# Fitting a minibinder to a Planctomycetia sigma factor

The surface this binder covers is mostly helical, with nonpolar patches set among charged side chains. It belongs to a sigma-70 family RNA polymerase sigma factor from Planctomycetia, possibly a single domain of that protein.

Target sequence: MLNHQQQVDFSELWADAQPAVTAHVRAIIRDADAARDIVQNVAVVLLRKFDLWDPDRGFLPWALGFAKFEILAHWRDAERRRVVLDGELLDSITEMWPAATAEIEVERAALQDCLQKLPPHARELVHLRYYEDLPMPEVAERVGSSPGAVRVALLRIRRQLLSCVNRCLETLRGET

Starting 80-residue binder: MKSKQELIHVIASIFGGPENAEELLEEHGITYEEVVEAAGGNKELADHKLEVIDNDSDPIIRFYVFRFLKYMVELKRKKR

A model of the two together, with the target as the first chain:
């Protein structure tokens, strides 16, 4: 039985890992509802076994190991769907997912820096459209503009952010 | 500042955009043949990944699946 601190630690680790685990399962399992059920089962198993987790081994690789077993169990059932991977392909996908997820984290950090460089008006548009998730007409109303003008401005900002992030990544990686 | 999940959602929305998988592949110079190769020659798996990128309601899921696909294509290119 997990104590309170272990339950808090698990909740934080799972919140961090869950998007990557969910995407991994979703990329393999055709039925979206089945994929959701698999991820829920993974969470239950991880919680039950959390005191067995070796912190030196990384939580995401450990969680993906259980996702592999749940995927295999799902494939044994049945009649349809056999997007069946051989075991070596599933192992390869499972092993590579943590490294790909780490690249996403580097991009997130670069985006955070690039967002700070935007002028205040551009930051406001990004905040309204992407953080508050307001539809384009509502963003336009809030800033006293038209939806068309906001769309053009956001496309320009997107290009500026993409360019900024790519420059940051090239600098961190030493690429040209 | 926003939580880690909110920032991942923002990056997924900005850089994944509302474009379909074909437009993302073109933007990044990835051919369909490379997607199949990254899926171990499994065309059905490759097509499913592209369907997820096109159609999953969660932009975070679409973004992760695309970025993993791109990562695998780039690894295969380096092995040349």
């Amino acid at each position: 039985m997990l104590n309170h601190q272990q339950q808090v630690d698990f909740s934080e680790l799972w919140a961090d890992a869950q998007p990557a685990v969910t995407a991994h399962v979703r990329a393999i399992i055709r039925d979206a509802d089945a994929a959701r059920d698999i991820v829920q089962n993974v969470a239950v198993v991880l919680l039950r076994k959390f005191d067995l987790w070796d912190p030196d081994r990384g939580f995401l690789p450990w969680a993906l190991g259980f996702a592999k077993f749940e995927i295999l169990a799902h494939w044994r059932d049945a009649e349809r769907r056999r997007v069946v991977l051989d075991g070596e392909l599933l192992d390869s996908i499972t092993e590579m997912w943590p490294a790909a997820t780490a690249e996403i984290e580097v991009e997130r950090a670069a985006l955070q820096d690039c967002l700070q460089k935007l002028p205040p008006h551009a930051r406001e548009l990004v905040h309204l459209r992407y953080y508050e998730d307001l539809p384009m007409p509502e963003v336009a109303e809030r800033v006293g503009s038209s939806p068309g003008a906001v769309r053009v401005a956001l496309l320009r900002i997107r290009r500026q952010l993409l360019s900024c992030v790519n420059r940051c990544l090239e600098t961190l990686r030493g690429e040209t | 500042m926003k939580s880690k999940q909110e920032l991942i959602h923002v990056i997924a929305s900005i850089f994944g955009g509302p474009e379909n998988a074909e437009e993302l592949l073109e933007e990044h110079g990835i051919t369909y043949e490379e997607v199949v190769e990254a899926a171990g020659g499994n065309k059905e798996l490759a097509d499913h990944k592209l369907e997820v990128i096109d159609n999953d309601s969660d932009p975070i899921i679409r973004f992760y699946v695309f970025r993993f696909l791109k990562y695998m294509v780039e690894l295969k290119r380096k092995k040349r």

Every structure and binding verdict here is computed, and none is measured. Each candidate makes two replacements in the template, meaning the best design so far. Replaced residues are always the binder's, and the residues they touch are the target's.

## Helix 5 and its partners across the interface

The first candidate has leucine in place of Phe15 and glutamate in place of Tyr64. Phe15 lies against target Leu111, Leu161, Leu162 and Val165, while Tyr64 covers Pro19, Ala20, Ala23 and Ile104. Predicted affinity falls sharply. Leu15 finds no steady partner and Glu64 keeps only Ala23, so two nonpolar patches probably go underfilled.

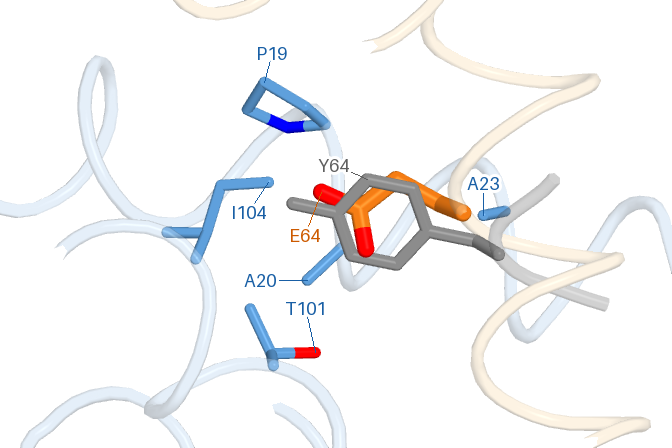
Glutamate in place of Tyr64 near target Pro19, Ala20, Ala23 and Ile104, with the old side chain gray, the new one orange and target residues blue. Throughout, dashed lines are the polar contacts of just the one model drawn; some don't hold up in repeat predictions, and the text doesn't count them.

Next comes glutamine in place of Gly16, which has no steady contact, and phenylalanine in place of Tyr71, which touches Met96, Ala99, Ala100 and Glu103. This is a better predicted binder and becomes the template. Gln16 makes no steady contact either, and Phe71 keeps all but Met96. The contacts don't explain the gain, though glutamine may steady helix 1 better than glycine does.

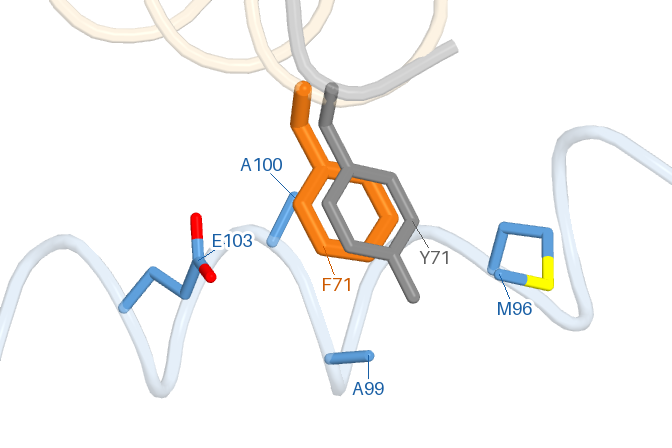
Phenylalanine in place of Tyr71, with target Met96, Ala99, Ala100 and Glu103.

Another candidate puts glutamate in place of Asp56, a loop residue salt-bridged to Arg26, and asparagine in place of Tyr64 on its nonpolar patch. It is a far poorer predicted binder. Glu56 preserves the bridge, but Asn64 reaches only Ala23, making the lost ring the likelier cause.

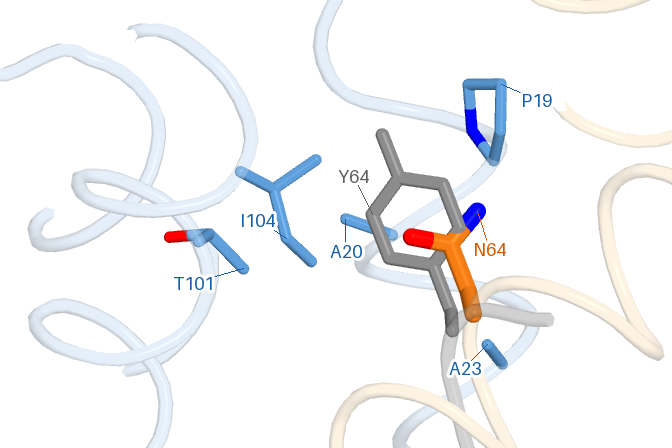
Asparagine in place of Tyr64, with target Pro19, Ala20, Ala23 and Ile104.

With isoleucine in place of Phe63, which rests on Ile104, and glutamate in place of Phe71, which covers Ala99, Ala100 and Glu103, predicted affinity drops steeply. Ile63 only grazes Ile104. Glu71 keeps Ala100 but sits near the like-charged Glu103, probably adding repulsion to the lost packing.

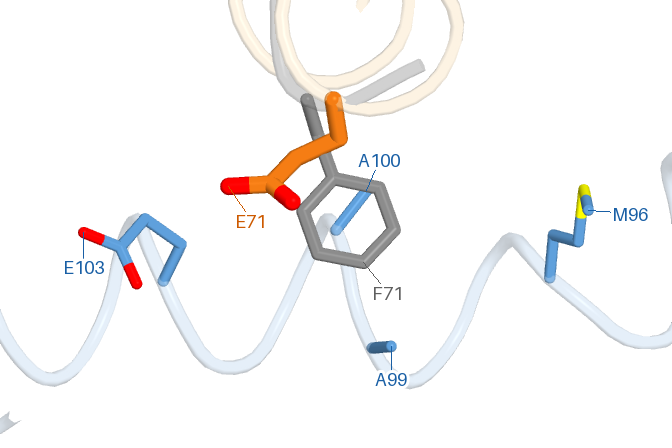
Glutamate in place of Phe71, with target Ala99, Ala100 and Glu103.

Tyrosine in place of Gly40, a loop residue brushing Leu89, is paired with tyrosine in place of Phe68, which nestles among Ile93, Met96, Trp97 and Ala100. Predicted binding is much weaker, and the binder cannot be placed reliably. The greasy pocket may reject a hydroxyl, or the loop may need glycine's flexibility.

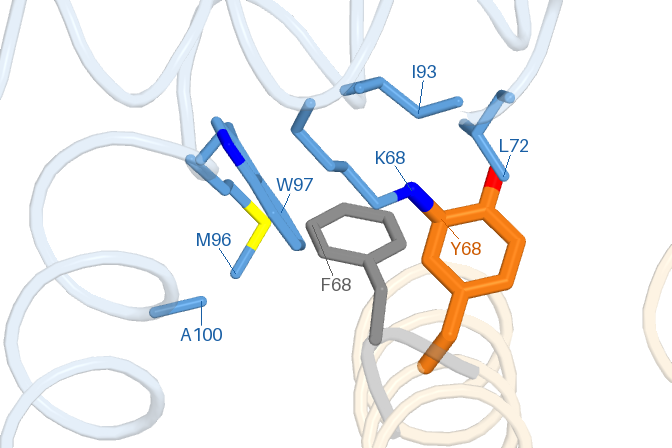
Tyrosine in place of binder Phe68, with target Ile93, Met96, Trp97 and Ala100.

Now take valine in place of Ile61, which touches Thr22, Ala23 and Arg26, and methionine in place of Phe71, over Ala99, Ala100 and Glu103. Predicted affinity falls. Val61 loses Thr22 and Met71 holds only Ala100, suggesting that both cover too little surface.

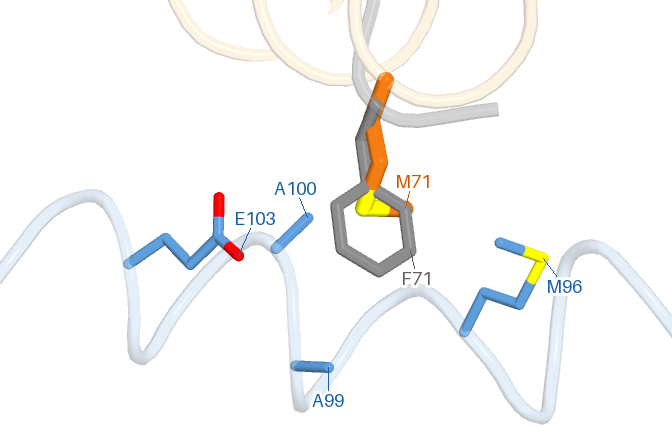
Methionine in place of Phe71, with target Ala99, Ala100 and Glu103.

## Helix 1, helix 4 and the flanking contacts

Ile14 leans on Tyr130 and hydrogen-bonds to Arg158 through its backbone, while Lys49 in helix 4 touches Ala27. Leucine in place of Ile14 and proline in place of Lys49 give a much poorer predicted binder. Leu14 meets Tyr130 and Leu161, but the backbone bonds from binder positions 14 and 15 to Arg158 vanish. Pro49 hardly reaches Ala27 and may distort its helix.

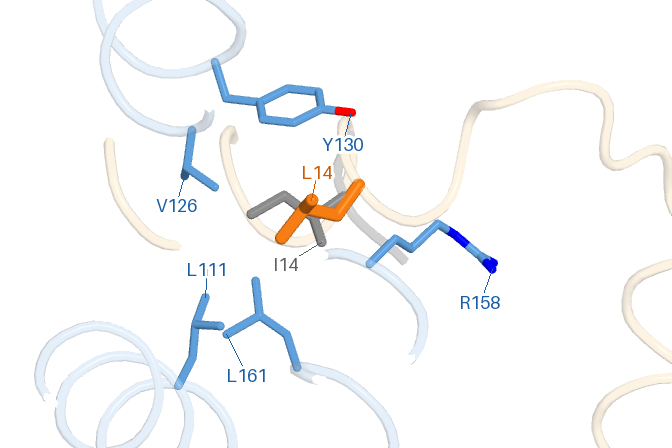
Leucine in place of Ile14, with target Tyr130, Arg158 and Leu161.

The next candidate has leucine in place of Ile11, which touches Arg108 and Leu111, and tyrosine in place of Phe71, over Ala99, Ala100 and Glu103. Predicted affinity is essentially unchanged, and the template stays. Leu11 trades Arg108 for Glu107, and Tyr71 regains Met96. Either ring seems acceptable at 71, which cautions against crediting phenylalanine for the earlier gain.

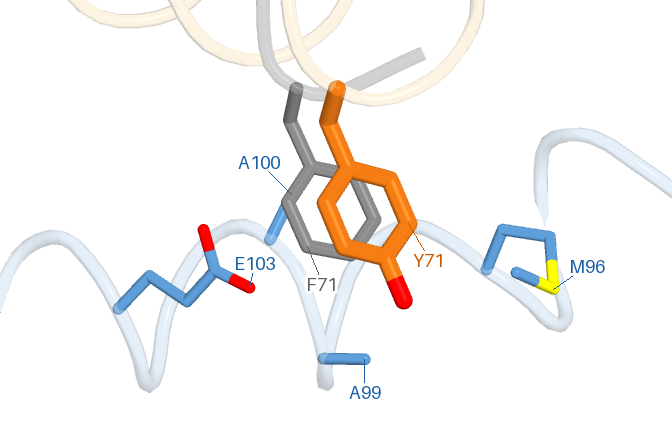
Tyrosine in place of Phe71, with target Met96, Ala99, Ala100 and Glu103.

Arginine in place of Lys2, which has no steady partner, comes with alanine in place of Asp56, the partner of Arg26. The result is a poorer predicted binder. Arg2 hydrogen-bonds to His127 and touches Tyr131, but this apparently cannot offset the lost salt bridge.

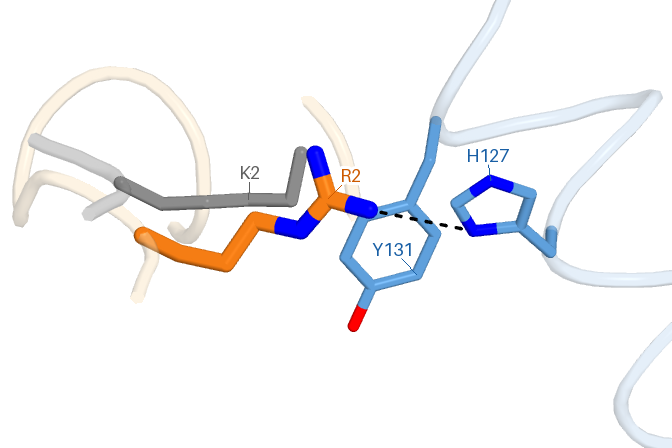
Arginine in place of Lys2, with target His127 and Tyr131.

Lys4 touches Asp16 and pairs with Glu105, and Tyr64 spans the patch from Pro19 to Ile104. With glutamate in place of Lys4 and lysine in place of Tyr64, predicted affinity falls a long way. Glu4 bridges to Arg108 but sits near the like-charged Glu105. Lys64 keeps Pro19, Ala20 and Ala23 yet misses Ile104, as glutamate and asparagine do, so that reach may matter.

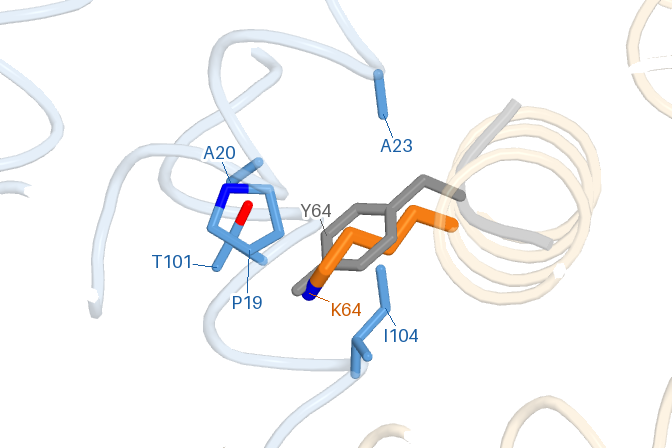
Lysine in place of Tyr64, with target Pro19, Ala20, Ala23 and Ile104.

Then comes alanine in place of Phe15, which contacts Glu107, Leu111, Leu162 and Val165, and glutamate in place of His48. That histidine hydrogen-bonds to the backbone of Arg26 and Ile29 and touches several nearby residues. Predicted binding weakens greatly, and the binder shifts position. Ala15 retains only its backbone bond to Arg158. Glu48 gains a salt bridge to Arg30, probably a poor exchange for histidine's hydrogen bonds and close fit.

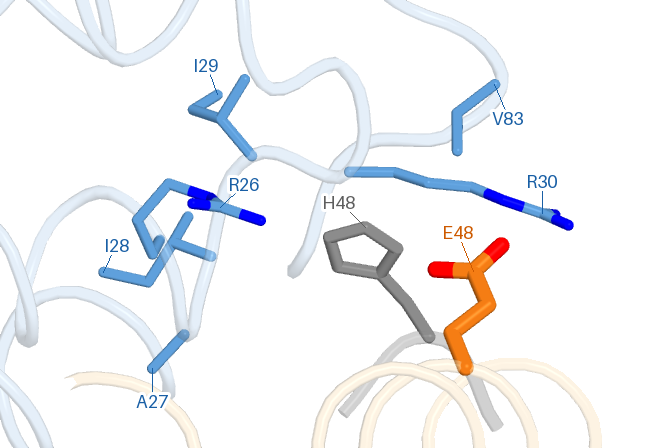
Glutamate in place of His48, with target Arg26, Ala27, Ile29 and Arg30.

## The amino terminus, loops and helix faces

Neither Lys2 nor Pro59, in helix 5, holds the target steadily. With phenylalanine in place of Lys2 and lysine in place of Pro59, predicted affinity rises, and this candidate becomes the template. Phe2 settles against Leu115, Val126 and His127, while Lys59 forms a salt bridge with Asp133. Both plausibly help by putting idle positions to work, even though binder Phe15 and Glu19 lose their bonds to Arg158.

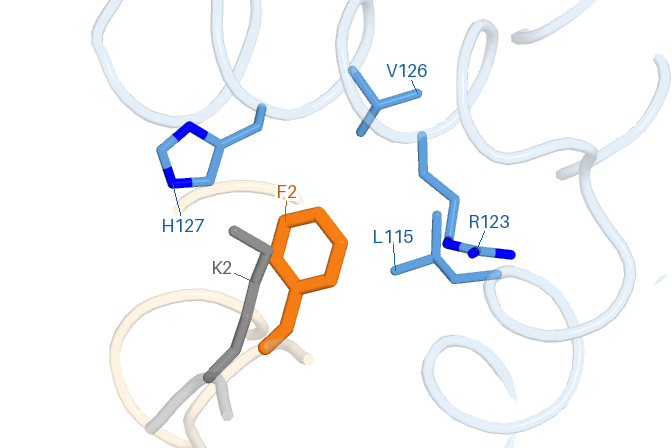
Phenylalanine in place of Lys2, with target Leu115, Val126 and His127, the old binder overlaid on the new pose.

Two loop replacements follow: arginine in place of Gly17, which skims Arg158, and methionine in place of Asn42, which skims Leu85 and Leu89. This is a far poorer predicted binder, with no dependable docking position. Repulsion from Arg158 or a strained loop could be responsible, but there are no contacts to judge by.

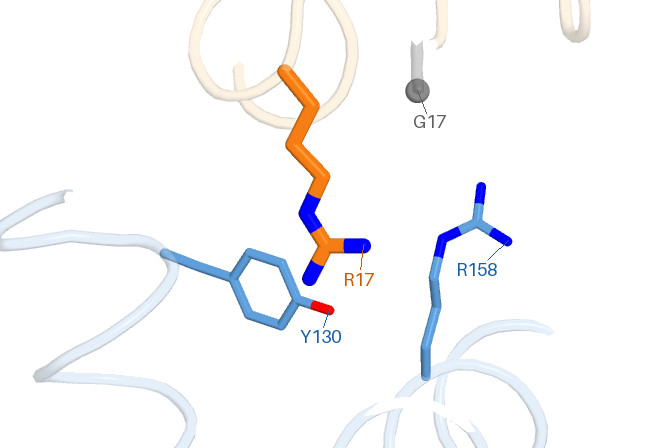
Arginine in place of Gly17 near target Tyr130 and Arg158, the variant overlaid on the earlier design's pose.

Ile61 fits against Thr22, Ala23 and Arg26, while Leu75 only brushes Met96. Phenylalanine in place of Ile61 and asparagine in place of Leu75 lower predicted affinity sharply. Asn75 touches Met96, but Phe61 loses Arg26, and binder Val52 and Val65 lose contacts nearby. The ring may be too bulky here.

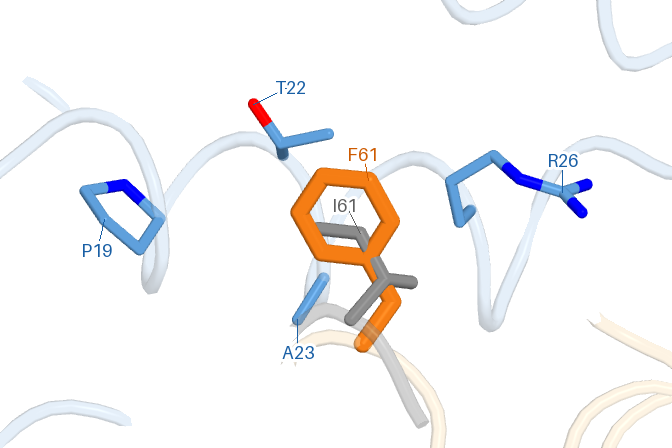
Phenylalanine in place of Ile61, with target Thr22, Ala23 and Arg26.

Glutamine in place of Met1, which grazes Arg123, accompanies glutamate in place of Val52, which rests on Arg26. Predicted affinity drops heavily. Gln1 touches Gln112 and Glu52 adds a salt bridge to Arg26, while binder His9 and Val10 lose their hold around Tyr131. The new contacts don't explain the fall, but they show that an extra bridge guarantees nothing.

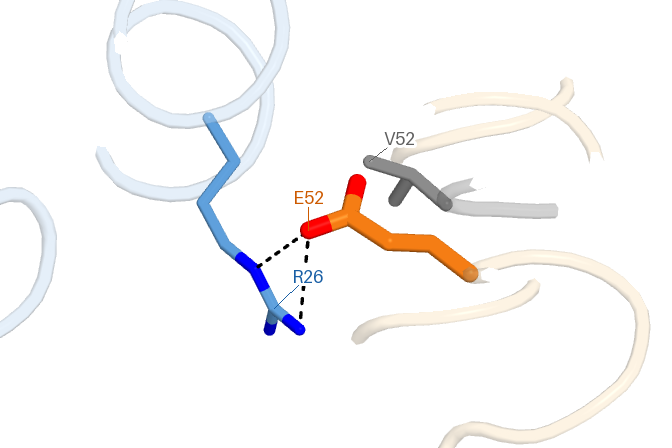
Glutamate in place of Val52, with target Arg26.

Next is isoleucine in place of Phe2, on Leu115, Val126 and His127, with valine in place of Asn42, at the edge of Leu85 and Leu89. Predicted binding is far weaker, and the placement is uncertain. The ring at 2 may be needed, though both candidates that make position 42 nonpolar lose a reliable pose.

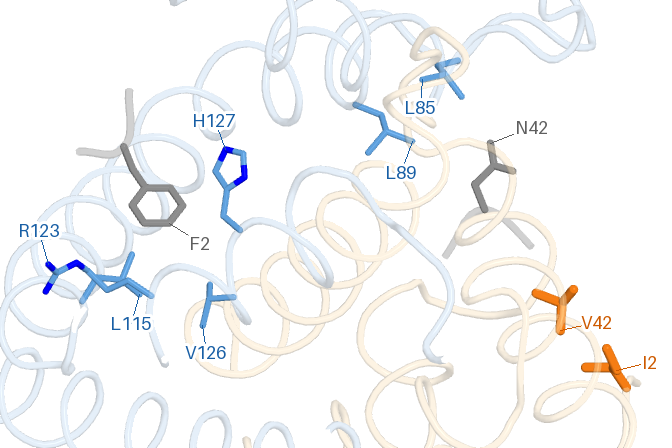
Isoleucine in place of Phe2 and valine in place of Asn42, with target Leu85, Leu89, Leu115, Val126 and His127, the variant overlaid on the earlier design's pose.

In this template Lys4 pairs with Asp16, and both it and Ile8 lie against Arg108. Glycine in place of Lys4 and phenylalanine in place of Ile8 make a poorer predicted binder. Gly4 gives up the bridge and may loosen helix 1, while Phe8 finds nothing beyond Arg108.

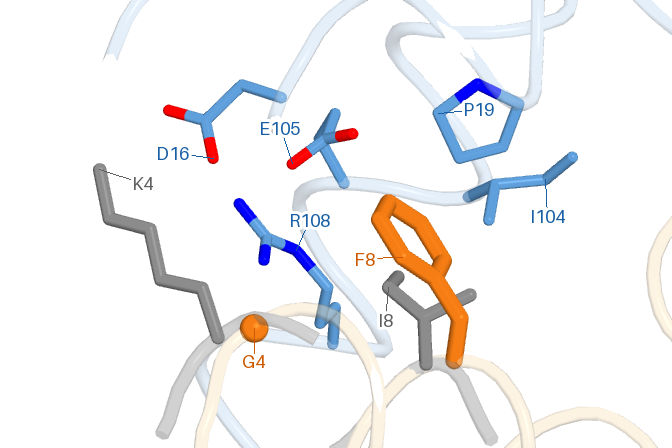
Glycine in place of Lys4 and phenylalanine in place of Ile8, with target Asp16 and Arg108.

With leucine in place of Ile8, beside Arg108, and glutamine in place of Lys49, beside Ala27, predicted affinity rises, and both replacements are kept. Leu8 also reaches Pro19, and Gln49 adds a hydrogen bond to the backbone of Ala27. Each keeps its old contact while extending it, so either could account for the gain.

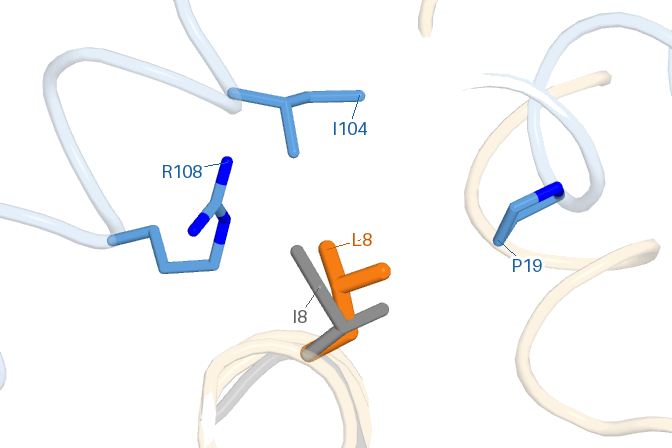
Leucine in place of Ile8, with target Pro19, Ile104 and Arg108.

## What the target wants from a binder

That candidate is the best overall and a far better predicted binder than the start, with a confidently modelled interface. It carries forward Phe2, Leu8, Gln16, Gln49, Lys59 and Phe71.

Final sequence: MFSKQELLHVIASIFQGPENAEELLEEHGITYEEVVEAAGGNKELADHQLEVIDNDSDKIIRFYVFRFLKFMVELKRKKR

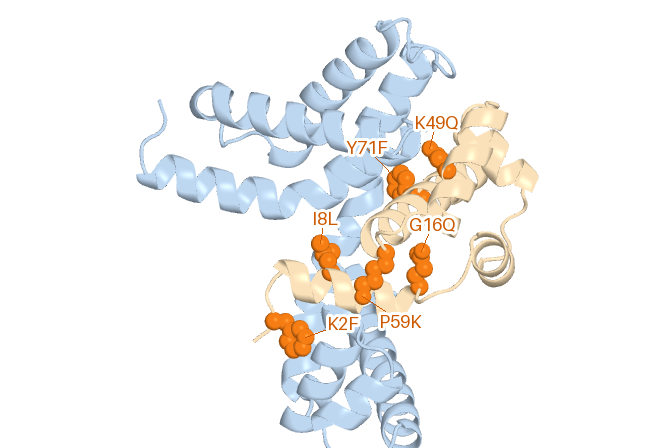
The final complex, with the target pale blue, the binder pale orange and side chains that differ from the start as orange spheres.

Because replacements come in pairs, each position's role is an inference. The predictions favor aromatic rings on the target's nonpolar patches: binder Phe2 by Leu115 and Val126, Phe15 by Leu162 and Val165, Tyr64 between Pro19 and Ile104, Phe68 by Ile93 and Trp97, and phenylalanine or tyrosine at 71 over Ala99 and Ala100. Around these, they favor Phe63 and aliphatic side chains such as Leu8, Ile14, Val52 and Ile61.

The favored polar contacts are binder His48 and Gln49 to the target backbone from Arg26 to Ile29, and salt bridges from binder Lys4, Asp56 and Lys59 to target Asp16, Arg26 and Asp133. The predictions argue against shrinking or charging the aromatic anchors, trading close packing for a salt bridge, putting proline in helix 4, or replacing binder loop residues Gly17, Gly40 and Asn42 with bulky or greasy ones.